Biochemist: The target is a bacterial DUF3768 domain-containing protein: MTSPTPPSSLSRLAEQNDAFRKGLPDSPALKGQRVHTRGVDAFGLEIVLDIWARVRRFDQFTDGNDPHGEHDFGSFVHPVAGKIFWKIDYYDRDYHMGSDDPCDPDQTRRVLTVLLAEEY

The starting antibody Fv, numbered sequentially along each chain, is: VH: QVQLVQSGAEVKKPGSSVKVSCKASGGTFSDQPIHWVRQAPGQGLEWMGIIAHSIAFTYYNQRFKGRVTITADESTSTAYMELSSLRSEDTAVYYCARKRDGDKSDLLLSVWGQGTLVTVSS VL: DIVMTQTPLSLSVTPGQPASISCRSSQSLLFFDGSYRLHWYLQKPGQSPQLLIYEASNRFSGVPDRFSGSGSGTDFTLKISRVEAEDVGVYYCMQNVLTPFTFGQGTKLEIK

This is the structural model for those sequences.
Amino acid sequence: MTSPTPPSSLSRLAEQNDAFRKGLPDSPALKGQRVHTRGVDAFGLEIVLDIWARVRRFDQFTDGNDPHGEHDFGSFVHPVAGKIFWKIDYYDRDYHMGSDDPCDPDQTRRVLTVLLAEEY
Amino acid sequence: QVQLVQSGAEVKKPGSSVKVSCKASGGTFSDQPIHWVRQAPGQGLEWMGIIAHSIAFTYYNQRFKGRVTITADESTSTAYMELSSLRSEDTAVYYCARKRDGDKSDLLLSVWGQGTLVTVSS
Amino acid sequence: DIVMTQTPLSLSVTPGQPASISCRSSQSLLFFDGSYRLHWYLQKPGQSPQLLIYEASNRFSGVPDRFSGSGSGTDFTLKISRVEAEDVGVYYCMQNVLTPFTFGQGTKLEIK
Repeated sequence: MTSPTPPSSLSRLAEQNDAFRKGLPDSPALKGQRVHTRGVDAFGLEIVLDIWARVRRFDQFTDGNDPHGEHDFGSFVHPVAGKIFWKIDYYDRDYHMGSDDPCDPDQTRRVLTVLLAEEY
Repeated sequence: QVQLVQSGAEVKKPGSSVKVSCKASGGTFSDQPIHWVRQAPGQGLEWMGIIAHSIAFTYYNQRFKGRVTITADESTSTAYMELSSLRSEDTAVYYCARKRDGDKSDLLLSVWGQGTLVTVSS
Repeated sequence: DIVMTQTPLSLSVTPGQPASISCRSSQSLLFFDGSYRLHWYLQKPGQSPQLLIYEASNRFSGVPDRFSGSGSGTDFTLKISRVEAEDVGVYYCMQNVLTPFTFGQGTKLEIK
């Protein structure tokens, strides 16, 4: 549970997280890693690619699943793989500690993780 | 239909790196994964890995882990494969491949580049 | 890794006669949608591989109907009902059900 972010910073944070998740070409300043777990990998590459496509186009943010409006977590049911979670975590430049300012792309490294619900 | 045109043949020394390009034309680039496959002289085909640029995704055959890097540049519709720490057994023809537009499976290798011969010799 | 084993590794065929190539996998190639993710390629001399048959039995666009594929589970066959001169080259089976994707060793087809 984190303190509420000011409205203008919150809008920027959600936009940054959306851009990073979607892999948009015009967001090269957003640095980080995009990974999936061994449990996801076990379904084979075609299913893995479909899971990632669904993560990329995810847009069902609600007050219930995104109470702070950060767009840093979501879930969906994949017809083959079952319930999938994705999340973005904010790290410093060396991936040692959390970022002091997630909105600052220079000091922030994002890790987007795609995982099975049972792995959460 | 999409065509894949690769960079020209290269001669490299052991221990160096090579970067092969694969330019797509006449089709959709950003939504279509590009695979890399190699073939040593007189040998069979070996899948190296894949890039799905639109979702910022790469996956490598573990055999090449640590030595292969696959990237893409959407603005030029070009994928790249870089193989480092070259050895004589890396002498091969390197192919890029992807599906044809309209094919149902993203993993179907229905369109192939012409191949790039990389020769590693001292 | 799924090992793909082709037999024979080489065959010589009189024009107009049939040819048959076997491909066996070390585990089932059945995908969740009920299809078998086994594909056949031809590499003609000096050329890139070209797709002939996908998902065990479907001819790719432009492939003559003298080519057919069959099989299930771990045992698959490519047949050419009537070999022609342009069929010379090396035939590969390939699986893409699990990474790394793997090819058979190849079967070289020659004309007698």

Where do they meet?

Structural biologist: Mainly along a helical stretch of the target, from Asp41 to Arg56. Loops from both antibody chains surround its Leu45, beside the acidic Glu46. All structures and binding changes here are computed predictions, not measurements.

Biochemist: Heavy-chain Ile50, in CDR-H2, rests against target Leu45. Does swapping isoleucine 50 to arginine leave binding intact?

Structural biologist: No, it impairs predicted binding. The mutant has no reliable pose, but a long, charged side chain probably suits that leucine poorly.

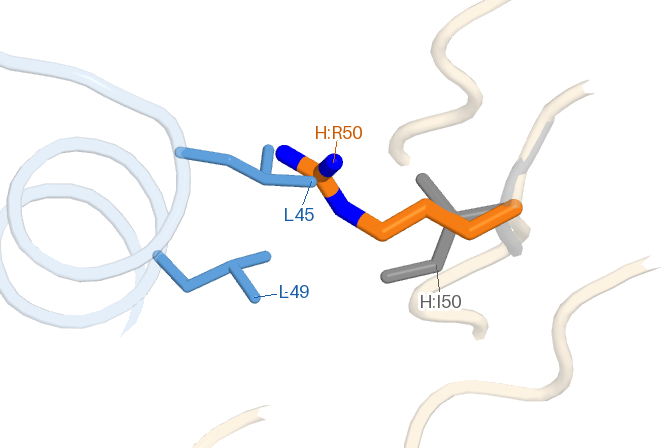
Heavy-chain isoleucine 50 (gray) to arginine (orange), overlaid on the earlier pose, with target Leu45 and Leu49 (blue). Here and below, any dashes link polar atoms that lie close in one sampled model; the text goes by what most predictions agree on, which may be fewer bonds.

Biochemist: Heavy-chain Ser105, in CDR-H3, grazes target Glu46. How would you classify serine 105 to histidine?

Structural biologist: Neutral, as modelled. Histidine hydrogen-bonds to Glu46, perhaps merely replacing bonds to water.

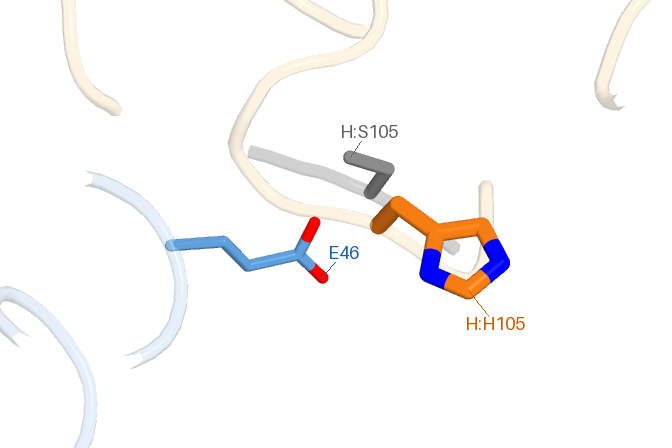
Heavy-chain serine 105 to histidine, with target Glu46.

Biochemist: Light-chain Arg37, in CDR-L1, forms a salt bridge with target Glu46. Does arginine 37 to glycine weaken or strengthen the association?

Structural biologist: Neither, in the prediction. The bridge disappears and the pose shifts, sacrificing some heavy-chain packing. New contacts may compensate, including a bridge from heavy-chain Asp106 to target Arg56.

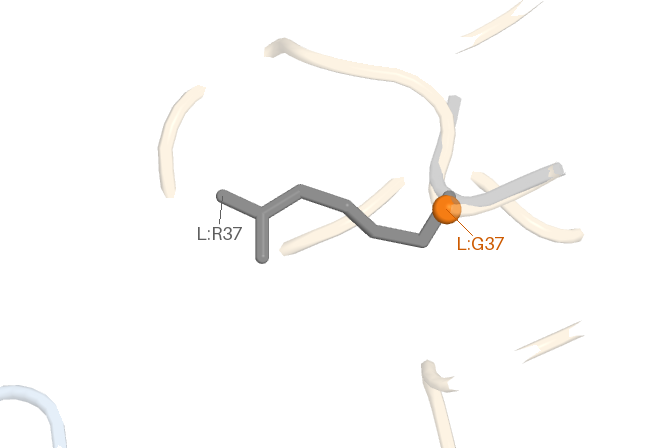
Light-chain arginine 37 to glycine, with the old binder overlaid on the new pose.

Biochemist: Heavy-chain Leu107, in CDR-H3, lies against target Leu45 and Glu46. Should leucine 107 to tryptophan be avoided?

Structural biologist: Yes, predicted binding drops. The mutant's placement is uncertain; the large ring may not fit.

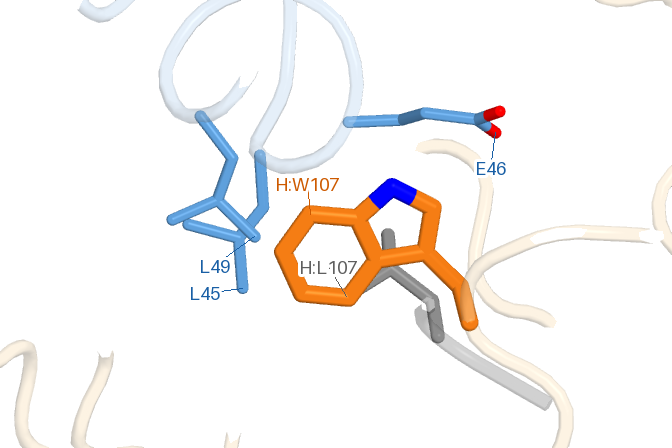
Heavy-chain leucine 107 to tryptophan, overlaid on the earlier pose, with target Leu45, Glu46 and Leu49.

Biochemist: Light-chain Thr99, in CDR-L3, also touches target Leu45. Does binding survive threonine 99 to tyrosine intact?

Structural biologist: No, it is predicted to suffer. No dependable pose emerges, though tyrosine plausibly crowds Leu45.

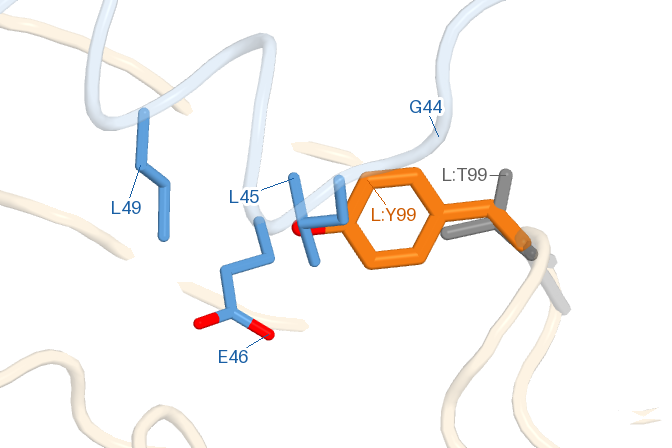
Light-chain threonine 99 to tyrosine, overlaid on the earlier pose, with target Gly44, Leu45, Glu46 and Leu49.

Biochemist: Back to the light-chain bridge with target Glu46. Is arginine 37 to glutamate affinity-enhancing, affinity-reducing or neutral?

Structural biologist: Predicted neutral. Glutamate finds no lasting partner and heavy-chain Leu107 leaves target Leu45, while heavy-chain Asp106 pairs with target Arg56. Both swaps here suggest the original bridge is replaceable.

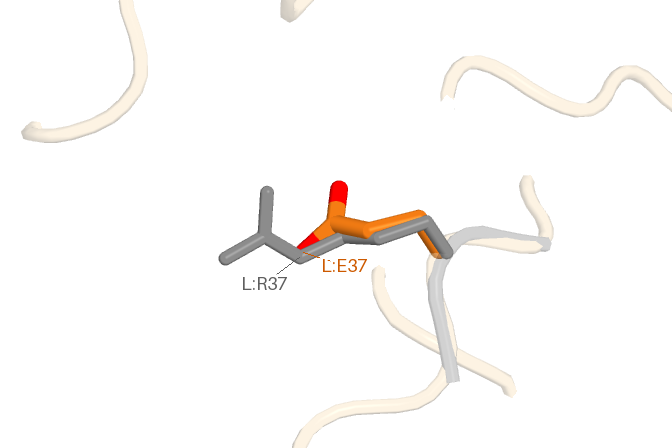
Light-chain arginine 37 to glutamate, with the old binder overlaid on the new pose.

Biochemist: Heavy-chain Phe57, in CDR-H2, nestles among target His36, Leu45, Val48, Leu49 and Trp52. Does phenylalanine 57 to arginine loosen or tighten binding?

Structural biologist: Neither, as computed. In a shifted pose, arginine keeps His36 and bridges to target Asp41. Other contacts rearrange too, and the new polar interactions may offset lost hydrophobic packing.

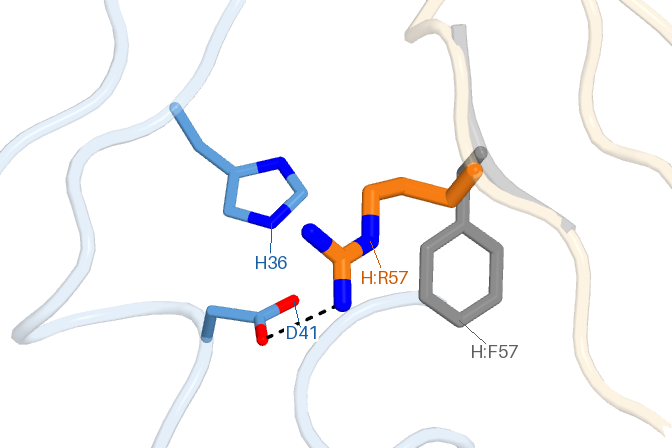
Heavy-chain phenylalanine 57 to arginine, with target His36 and Asp41 and the old binder overlaid on the new pose.

Biochemist: Neighboring heavy-chain Ala56 contacts target Arg34. Should we avoid alanine 56 to aspartate?

Structural biologist: Not necessarily; it's predicted neutral. Aspartate only brushes Arg34, forming no salt bridge despite the opposite charges, and heavy-chain Leu107 loses target Leu45.

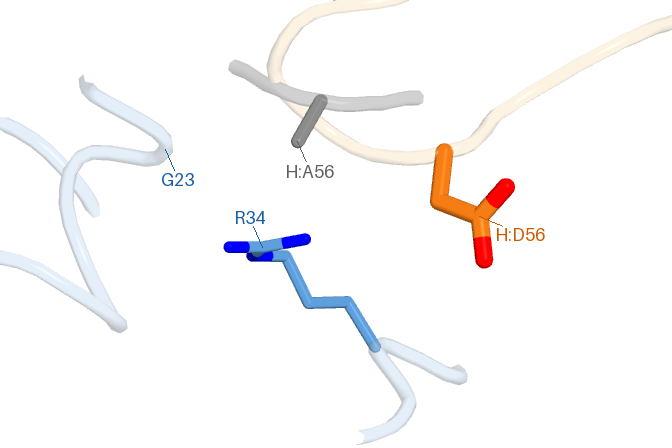
Heavy-chain alanine 56 to aspartate, with target Gly23 and Arg34.

Biochemist: Take heavy-chain Leu107 again, against target Leu45 and Glu46. Does leucine 107 to tyrosine preserve binding?

Structural biologist: No, modelled binding weakens, with no trustworthy pose. Both aromatic replacements fare worse, suggesting limited room here.

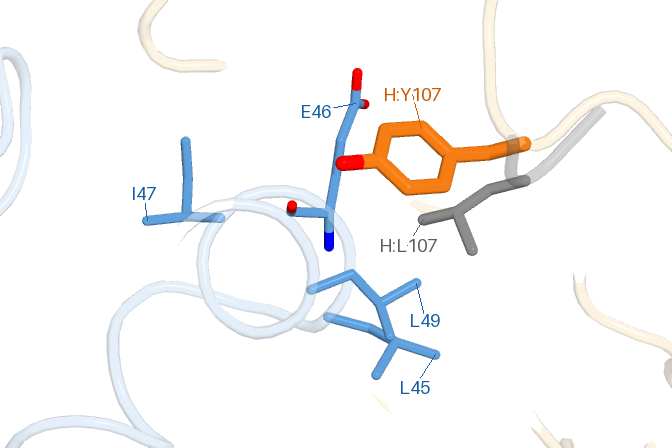
Heavy-chain leucine 107 to tyrosine, overlaid on the earlier pose, with target Leu45, Glu46, Ile47 and Leu49.

Biochemist: Light-chain Val97, in CDR-L3, just reaches target Gly44. How does valine 97 to histidine classify?

Structural biologist: Neutral for predicted affinity. Histidine skims target Glu46 instead, so the position seems peripheral.

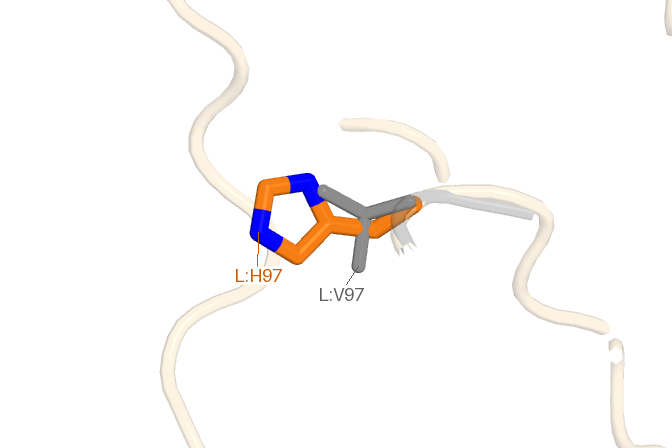
Light-chain valine 97 to histidine, with the old binder overlaid on the new pose.

Biochemist: Heavy-chain Tyr59, in CDR-H2, leans on target Asp41. Does tyrosine 59 to histidine weaken or strengthen binding?

Structural biologist: Neither is predicted. The smaller ring makes no persistent contact. Possibly in compensation, heavy-chain Asp106 bridges to target Arg56, and light-chain Phe32 reaches target His78 and Pro79.

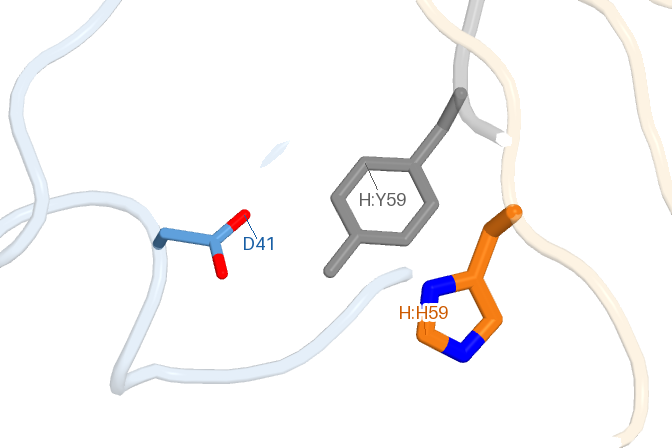
Heavy-chain tyrosine 59 to histidine, with target Asp41.

Biochemist: The starting design remains the running best. Its heavy-chain Ile55, in CDR-H2, touches target Trp52 and Arg56. Should isoleucine 55 to leucine be avoided?

Structural biologist: No, it greatly boosts predicted binding, and this mutant becomes the running best. Leucine sits against target Trp52 and Ala53. Heavy-chain Ser54 gains a backbone hydrogen bond to target Arg56, and heavy-chain Tyr59 reaches target Leu45. Moving the side chain's branch away from the backbone probably lets the loop settle better against the helix.

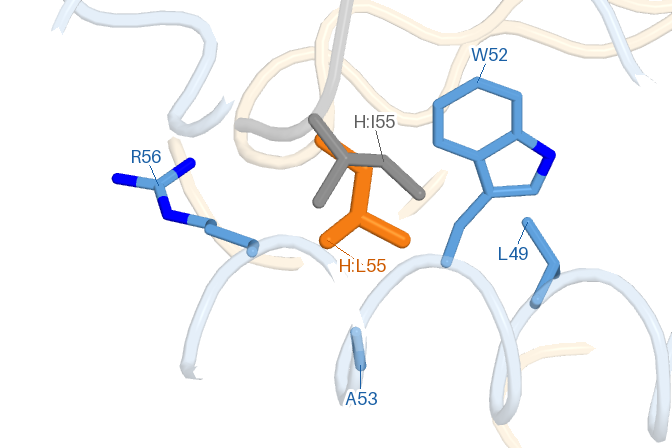
Heavy-chain isoleucine 55 to leucine, with target Leu49, Trp52, Ala53 and Arg56.

Biochemist: With that leucine carried forward, heavy-chain Arg100, in CDR-H3, has no stable target contact. Does arginine 100 to histidine leave binding intact?

Structural biologist: Yes, predicted binding is essentially untouched, presumably because histidine doesn't engage the target either.

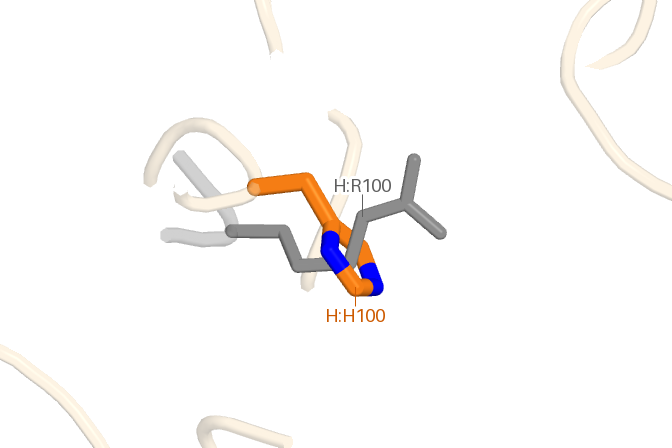
Heavy-chain arginine 100 to histidine.

Biochemist: Heavy-chain Asp106, in the same loop, lacks a consistent target partner in the running best. How would you classify aspartate 106 to lysine?

Structural biologist: Affinity-enhancing, by prediction, so it joins heavy-chain Leu55 in the running best. Lysine lies against target Glu46. No salt bridge appears, but a positive charge likely suits the area around target Glu46 and Asp50 better than a negative one.

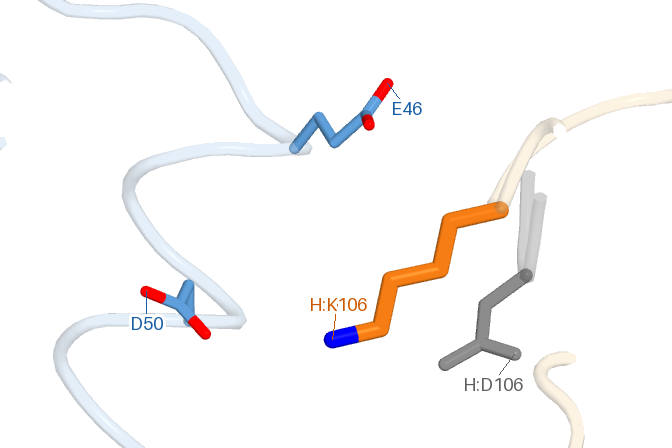
Heavy-chain aspartate 106 to lysine, with target Glu46 and Asp50.

Biochemist: Light-chain Phe101, in CDR-L3, presses against target Leu45. Does phenylalanine 101 to proline weaken or strengthen the association?

Structural biologist: Neither, as modelled. Proline loses that contact, and heavy-chain Leu55 loses one with target Leu49. Light-chain Thr99 trades packing against Leu45 for a hydrogen bond to its backbone, perhaps cushioning the losses.

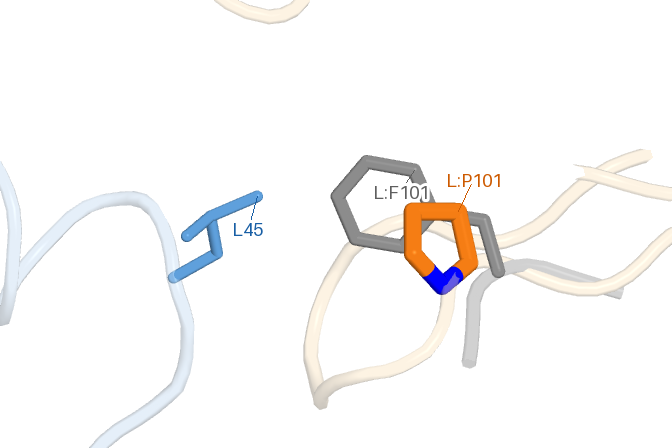
Light-chain phenylalanine 101 to proline, with target Leu45.

Biochemist: Light-chain Phe32, in CDR-L1, covers target Phe43, Ile47 and Val80. Is phenylalanine 32 to tyrosine a swap to avoid?

Structural biologist: Not necessarily; the computed effect is neutral. The ring keeps the same partners, and the hydroxyl apparently adds little.

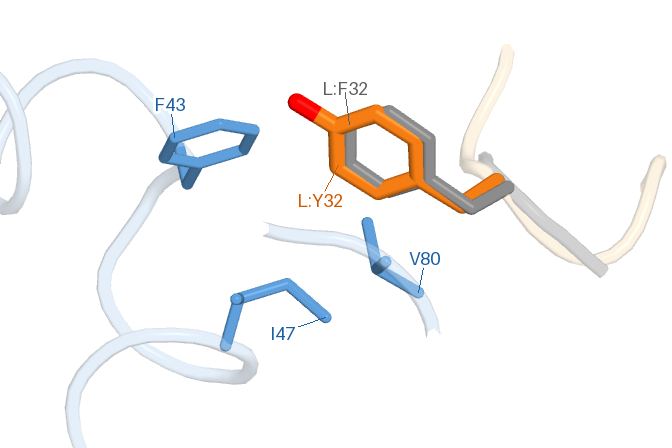
Light-chain phenylalanine 32 to tyrosine, with target Phe43, Ile47 and Val80.

Biochemist: Heavy-chain Ile34, in CDR-H1, makes no sustained target contact. Does isoleucine 34 to methionine preserve binding?

Structural biologist: Yes, expected binding is about the same, probably because methionine also stays out of the interface.

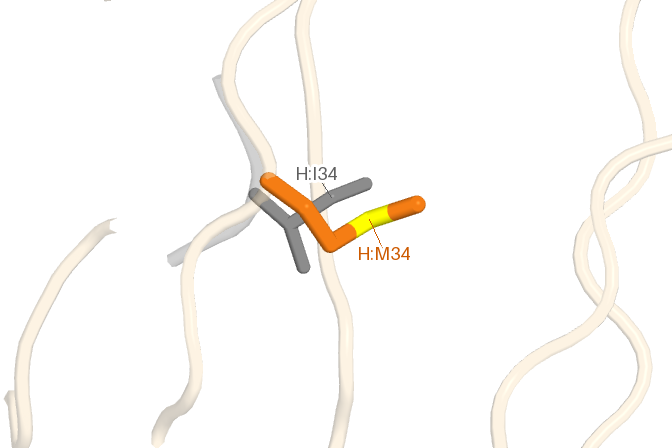
Heavy-chain isoleucine 34 to methionine.

Biochemist: Which design is best overall?

Structural biologist: The one combining the heavy-chain swaps isoleucine 55 to leucine and aspartate 106 to lysine. It is predicted to bind far better than the start, with moderate confidence in the modelled interface. Its sequence is: VH: QVQLVQSGAEVKKPGSSVKVSCKASGGTFSDQPIHWVRQAPGQGLEWMGIIAHSLAFTYYNQRFKGRVTITADESTSTAYMELSSLRSEDTAVYYCARKRDGDKSKLLLSVWGQGTLVTVSS VL: DIVMTQTPLSLSVTPGQPASISCRSSQSLLFFDGSYRLHWYLQKPGQSPQLLIYEASNRFSGVPDRFSGSGSGTDFTLKISRVEAEDVGVYYCMQNVLTPFTFGQGTKLEIK

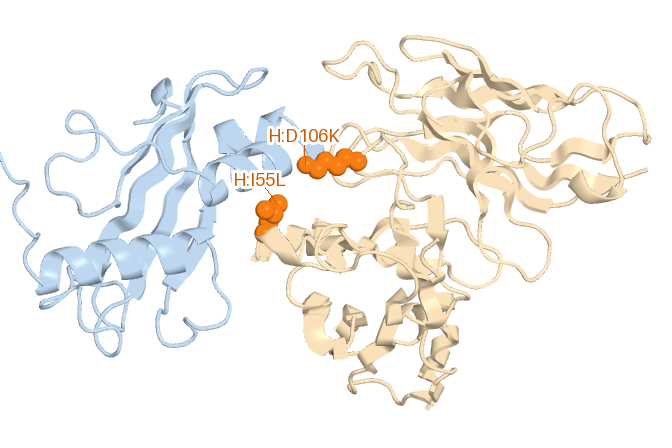
The final complex, target pale blue and binder pale orange, with heavy-chain Leu55 and Lys106 as orange spheres.

Biochemist: So what does this target want from a binder?

Structural biologist: The predictions favor a snug, largely nonpolar enclosure for target Leu45, built from heavy-chain Trp47, Ile50, Phe57, Tyr59 and Leu107, with light-chain Thr99 and Phe101. Light-chain Phe31 meets target Glu46 and Ile47, while either phenylalanine or tyrosine at light-chain 32 covers the adjoining hydrophobic patch.

They prefer leucine to isoleucine at heavy-chain 55, against target Leu49, Trp52 and Ala53, with the loop's backbone hydrogen-bonded to target Arg56. They also prefer lysine to aspartate at heavy-chain 106, beside target Glu46.

Some conspicuous contacts seem individually replaceable, including those of light-chain Arg37 and Phe101 and heavy-chain Phe57 and Tyr59. What the predictions disfavor is charge or bulk at particular spots around target Leu45: arginine at heavy-chain 50, large aromatics at heavy-chain 107, and tyrosine at light-chain 99.